# Designing a minibinder for a Desulfobacterales dinitrogenase iron-molybdenum cofactor biosynthesis protein

Target: MKIAVTATGRDITSDLDPRFGRAEYFILVDADSMKYEVVENTQNLNLPQGAGIQAGKTIVENNADVLISGNCGPKAFKVLTSAGVKVVVGPRGRVIDAVEKYKNGELTVTDAANVDGHWV

Starting binder: SEEEEEFIKEVLKLVKEEGLEKYKRAIILVLIFAREFPLTKSNLKELRNILRKAKKNKKTPKELFFEILEFFMKVEEEQQ

Co-folded model of the target and the binder:
Amino acid sequence: MKIAVTATGRDITSDLDPRFGRAEYFILVDADSMKYEVVENTQNLNLPQGAGIQAGKTIVENNADVLISGNCGPKAFKVLTSAGVKVVVGPRGRVIDAVEKYKNGELTVTDAANVDGHWV
Amino acid sequence: SEEEEEFIKEVLKLVKEEGLEKYKRAIILVLIFAREFPLTKSNLKELRNILRKAKKNKKTPKELFFEILEFFMKVEEEQQ
């Protein structure tokens, strides 16, 4: 299971970025190993519009099963849920803490009409 | 709107006729975003062609999903 989290820095101990479309980084965590990769989202920071949809595309391209973010705009939410990505909005604190809470069942997936999270 | 409803019916018909069931995520995206954007007749024609050609062009479900995303991003840019 791959968990994407919006982040203000490149380290899993960084603070969660409350923004989705304009977050500086996405940290992609393998929930089993806790190994992680960093995806920069800096190209989207200055978009006049469409940052949410473009960020959603980035999450799907990187095969995330879950997104954790402080906020998520309605268009981005629709992109992610259409792709079968589970979306958790509202967590605060550090990336690693949010990941551990999700693994422990302490976070609630934001409601959406969804299909299974697998591609073909 | 009445035009949206007709387009939705047409998409569902295309899924059955062209065997697009493996593209369910891309189809969901089409159905959701067709309601979010005011689509011109030209936009609808282009979107229909993307769907018809997906199987012939051997698109994976993920490739079609991204093609549909980029279509709507272009439509959004045009409406500024």

Every structure and binding outcome here is a computational prediction, not a measurement.

## 1. Positions 25 and 61

Problem: Does mutating the binder's arginine 25 to phenylalanine and proline 61 to valine improve predicted affinity?

Solution: No, it drops, so the starting design remains the reference. Arg25 packs against target Ser82 and Ala83 and hydrogen-bonds to the Ala83 backbone. Phenylalanine cannot donate that bond and keeps only the Ala83 packing. Position 61 makes no steady contact but may also contribute.

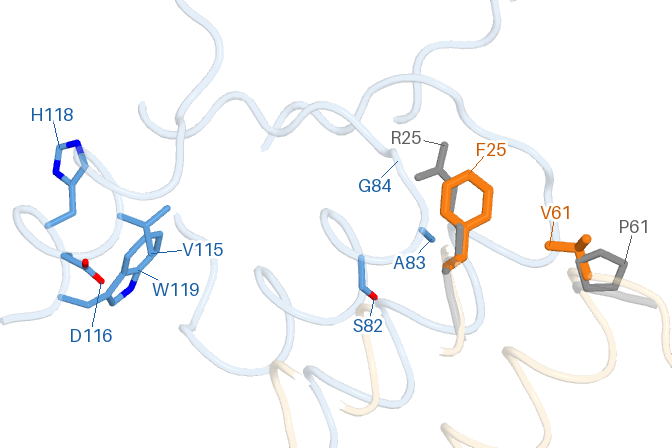
Arginine 25 to phenylalanine and proline 61 to valine near target Ser82 and Ala83, with old side chains gray, new ones orange and target residues blue. Here and below, any dashes link polar atoms that lie close in one sampled model; the text follows the consensus of the predictions, so the two can differ.

## 2. Positions 62 and 77

Problem: Do lysine 62 to glutamine and glutamate 77 to aspartate reduce predicted binding?

Solution: Yes, they reduce it. Lys62 hydrogen-bonds to target Asn63 and the Val60 backbone, while the shorter glutamine only grazes Val60 and Glu61. Position 77 loses a faint contact with target Gln49.

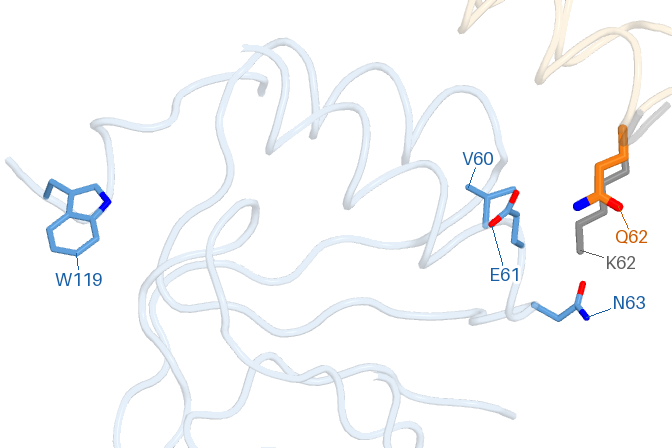
Lysine 62 to glutamine near target Val60, Glu61 and Asn63.

## 3. Positions 25, 36 and 76

Problem: With arginine 25 to asparagine, glutamate 36 to aspartate and glutamate 76 to threonine, is modelled binding tightened or loosened?

Solution: Loosened, by the look of it. Asn25 finds the backbone of target Ser82, and Asp36 preserves a salt bridge to target Lys78. Thr76, however, loses target Gln49 and a salt bridge to Lys75, making it a plausible cause.

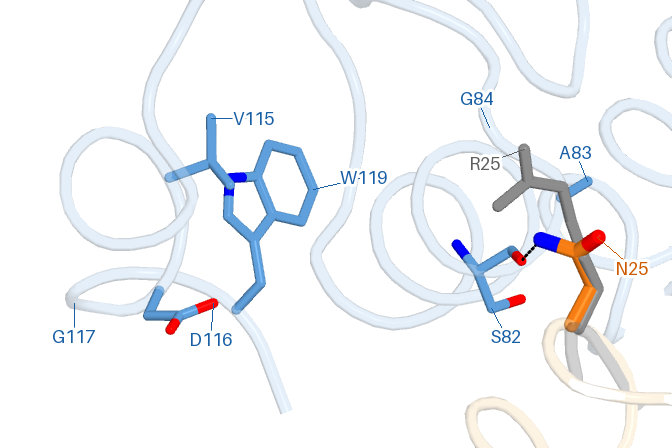
Arginine 25 to asparagine near target Ser82 and Ala83.

## 4. Position 62

Problem: How does lysine 62 to glutamate affect the computed favourability of binding?

Solution: It goes down. The contacts with target Val60 and Asn63 disappear. Glutamate cannot donate a hydrogen bond to a backbone carbonyl, and nearby target Glu61 may repel it.

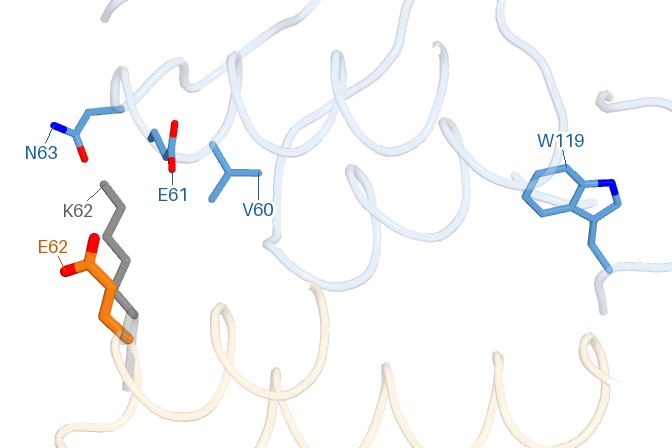
Lysine 62 to glutamate near target Val60, Glu61 and Asn63.

## 5. Position 73

Problem: Does methionine 73 to aspartate improve predicted affinity?

Solution: No, it drops sharply, and no reliable complex emerges. Met73, in helix 4, rests on target Ile53 and Gln54. A short, charged side chain is probably a poor cover for the greasy isoleucine.

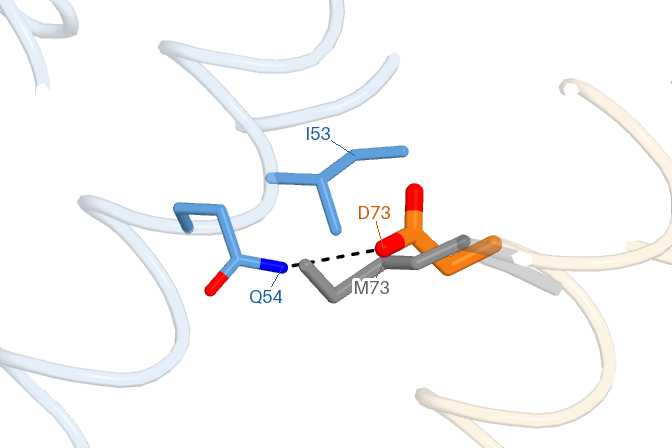
Methionine 73 to aspartate near target Ile53 and Gln54.

## 6. Positions 61, 69 and 73

Problem: Do proline 61 to alanine, leucine 69 to phenylalanine and methionine 73 to arginine reduce predicted binding?

Solution: Yes, greatly, leaving the binder's placement uncertain. Leu69 sits against target Ile53, Lys57 and Val79. A ring might crowd that spot, and Arg73 would bring charge near Ile53, but neither mutation is tested alone.

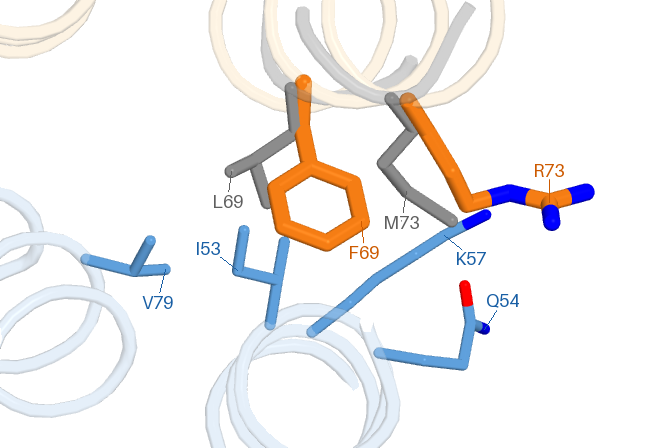
Leucine 69 to phenylalanine and methionine 73 to arginine near target Ile53, Gln54, Lys57 and Val79.

## 7. Position 66

Problem: With phenylalanine 66 to histidine, is modelled binding tightened or loosened?

Solution: Much loosened, it appears. Phe66 spans target Lys57, Val60 and Glu61, whereas the smaller, more polar histidine reaches only Glu61. Binder Lys62 also loses its hold on Val60.

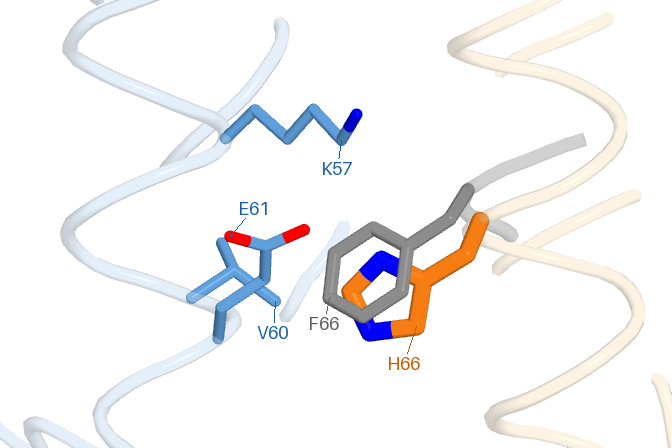
Phenylalanine 66 to histidine near target Lys57, Val60 and Glu61.

## 8. Positions 33 and 36

Problem: How do phenylalanine 33 to lysine and glutamate 36 to aspartate affect the computed favourability of binding?

Solution: It falls steeply, with no dependable binding arrangement. Phe33, in helix 2, lies among target Ile53, Lys75, Lys78 and Val79, where another positive charge is probably unwelcome. Asp36 kept its salt bridge in variant 3, so Lys33 is the likelier cause.

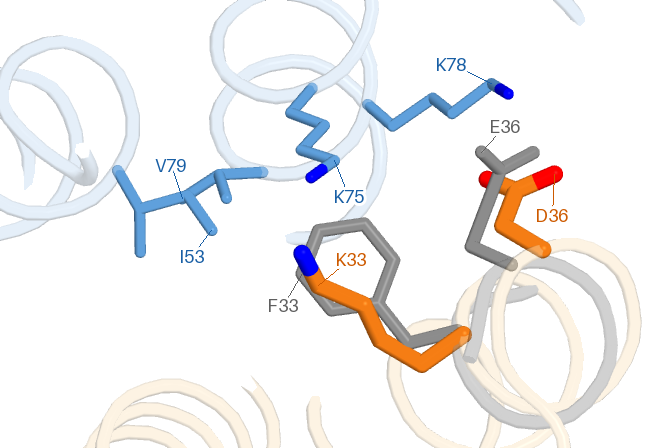
Phenylalanine 33 to lysine and glutamate 36 to aspartate, overlaid on the reference pose near target Ile53, Lys75, Lys78 and Val79.

## 9. Positions 32, 33 and 76

Problem: Do isoleucine 32 to glycine, phenylalanine 33 to leucine and glutamate 76 to aspartate improve predicted affinity?

Solution: Yes, it improves, and this variant becomes the reference. Gly32 nearly lets go of target Lys78, while Leu33 retains Lys75 and Lys78. Asp76 keeps the Lys75 salt bridge and trades target Gln49 for a hydrogen bond to the Gly50 backbone.

Smaller side chains may let the binder settle differently: its Leu29 gains target Val79 and its Phe37 gains Ile53, although Lys62 loses Val60. No single mutation can take the credit.

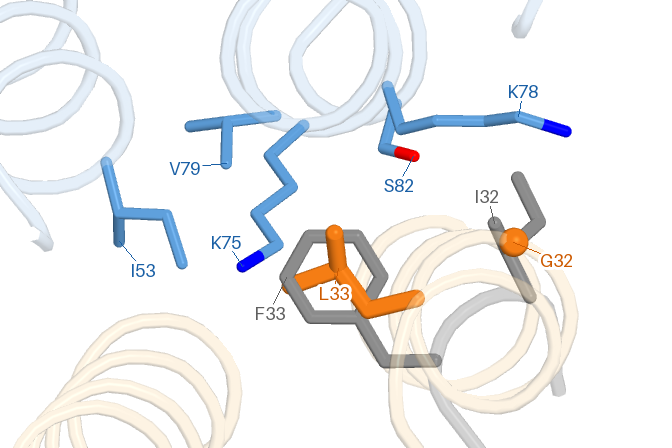
Phenylalanine 33 to leucine and isoleucine 32 to glycine near target Ile53, Lys75, Lys78 and Val79.

## 10. Position 37

Problem: Does phenylalanine 37 to tyrosine reduce predicted binding?

Solution: No, it increases it, and the reference takes on Tyr37. Both rings at this loop position touch target Ile53 and Lys75, and the hydroxyl shows no new hydrogen bond. The benefit may be indirect, as binder Leu33, Met73 and Asp76 gain packing on target Ile53, Lys57 and Gly50, respectively.

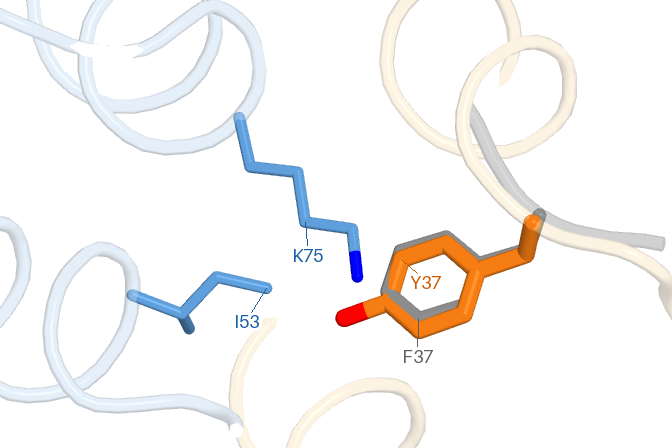
Phenylalanine 37 to tyrosine near target Ile53 and Lys75.

## 11. Position 36

Problem: With glutamate 36 to histidine, is modelled binding tightened or loosened?

Solution: Greatly loosened, it seems, with no trustworthy pose. Glu36 packs against target Pro74, Lys75 and Lys78 and pairs with the Lys78 charge, though it also lies near the like-charged Asp116. A rigid, polar ring may fit badly here, but the contacts cannot settle why.

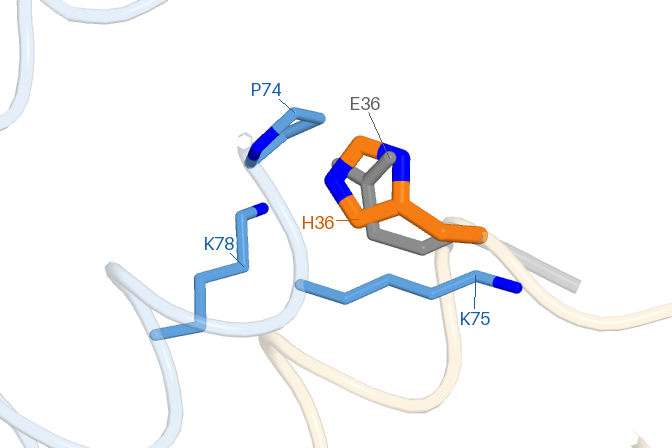
Glutamate 36 to histidine, overlaid on the reference pose near target Pro74, Lys75 and Lys78.

## 12. Position 66

Problem: How does phenylalanine 66 to leucine affect the computed favourability of binding?

Solution: It goes down. Like histidine, leucine keeps target Glu61 but loses Lys57 and Val60. Being hydrophobic is apparently not enough, and the broad phenyl ring seems to matter.

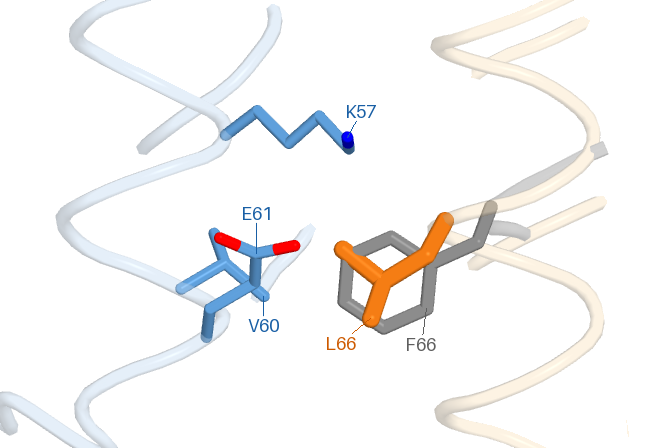
Phenylalanine 66 to leucine near target Lys57, Val60 and Glu61.

## 13. Position 65

Problem: Does phenylalanine 65 to leucine improve predicted affinity?

Solution: No, it drops sharply. Phe65 covers target Ser82 and Ala83, but leucine reaches only Ala83. Binder Ile28 also loses Ser82 and Leu33 loses target Ile53, suggesting that the ring helps seat helix 2.

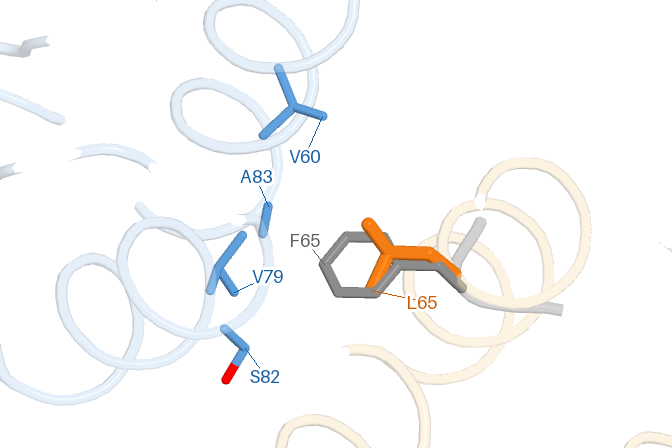
Phenylalanine 65 to leucine near target Ser82 and Ala83.

## 14. Positions 36 and 77

Problem: Do glutamate 36 to leucine and glutamate 77 to lysine reduce predicted binding?

Solution: No, they increase it, and both join the reference. Leu36 packs on target Pro74 and Lys75, giving up the Lys78 salt bridge, and binder Asp76 loses its bridge to Lys75. Nonpolar packing and relief from repulsion by target Asp116 may compensate. Position 77 has no steady contact before or after, but its charge reversal could contribute.

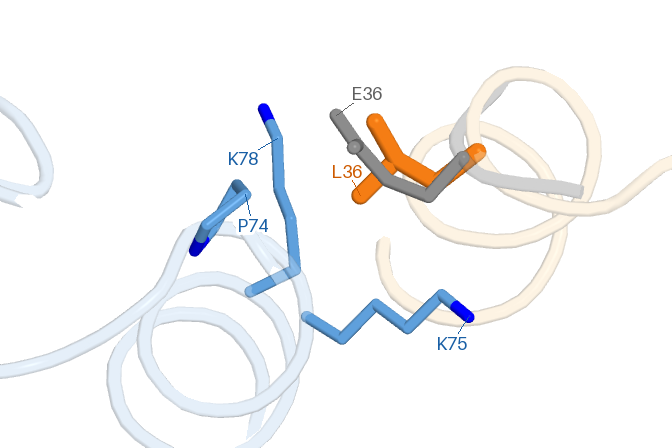
Glutamate 36 to leucine near target Pro74, Lys75 and Lys78.

## 15. Positions 27 and 73

Problem: With isoleucine 27 to valine and methionine 73 to alanine, is modelled binding tightened or loosened?

Solution: Loosened, by the look of it. Position 27 stays off the interface, while Ala73 loses target Ile53 and merely brushes Gln54. That lost packing probably outweighs binder Asp76's restored salt bridge to target Lys75.

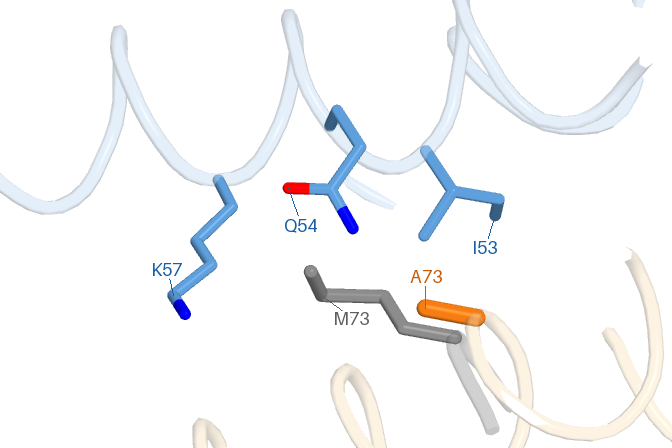
Methionine 73 to alanine near target Ile53 and Gln54.

## 16. Positions 65, 70 and 76

Problem: How do phenylalanine 65 to tyrosine, glutamate 70 to glutamine and aspartate 76 to leucine affect the computed favourability of binding?

Solution: It falls steeply. Tyr65 adds hydrogen bonds to target Ser82 and the Val79 backbone, plus packing on Trp119. However, Gln70 forfeits the salt bridge to target Lys57, Leu76 only skims Gly50 and its surroundings, and binder Gln79 loses its hydrogen bond to target Gln49. These losses may dominate, though the mutations are not separated.

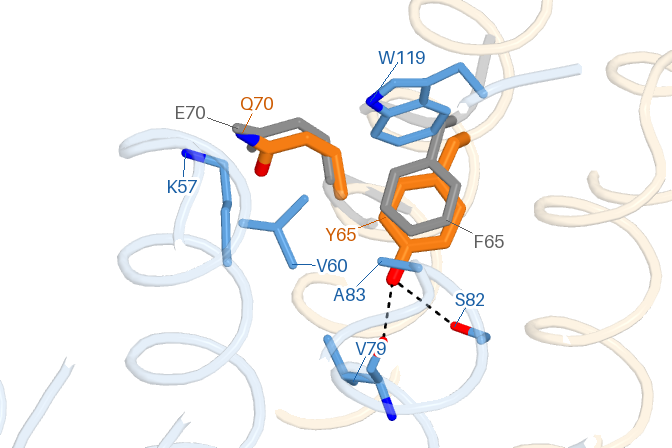
Phenylalanine 65 to tyrosine and glutamate 70 to glutamine near target Lys57, Val79, Ser82 and Trp119.

## What this target wants

The best design is variant 14, carrying Gly32, Leu33, Leu36, Tyr37, Asp76 and Lys77. Its interface is confidently modelled, and it is predicted to bind far better than the start.

Final binder: SEEEEEFIKEVLKLVKEEGLEKYKRAIILVLGLARLYPLTKSNLKELRNILRKAKKNKKTPKELFFEILEFFMKVDKEQQ

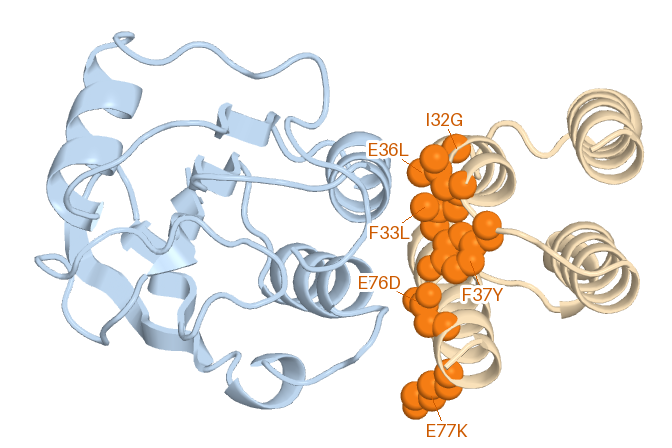
The final complex, with the target pale blue, the binder pale orange and the mutated side chains as orange spheres.

The predictions favor a largely hydrophobic face on binder helices 2 and 4. Phe65 covers target Ser82 and Ala83, Phe66 spans Lys57, Val60 and Glu61, Leu69 meets Lys57 and Val79, and Met73 covers Ile53. Binder Leu33, Leu36 and Tyr37 gather around target Lys75.

Polar partners complete the preferred interface: binder Arg25 at the target's Ala83 backbone, Glu70 at Lys57 and Asp76 at Gly50. These preferences are less certain, since they come from combined mutations.

The predictions disfavor shrinking either phenylalanine, histidine at 36 and, in the starting design, replacing Lys62. Variants with charge at 33 or 73 fare especially badly, while salt bridges to target Lys75 and Lys78 appear dispensable.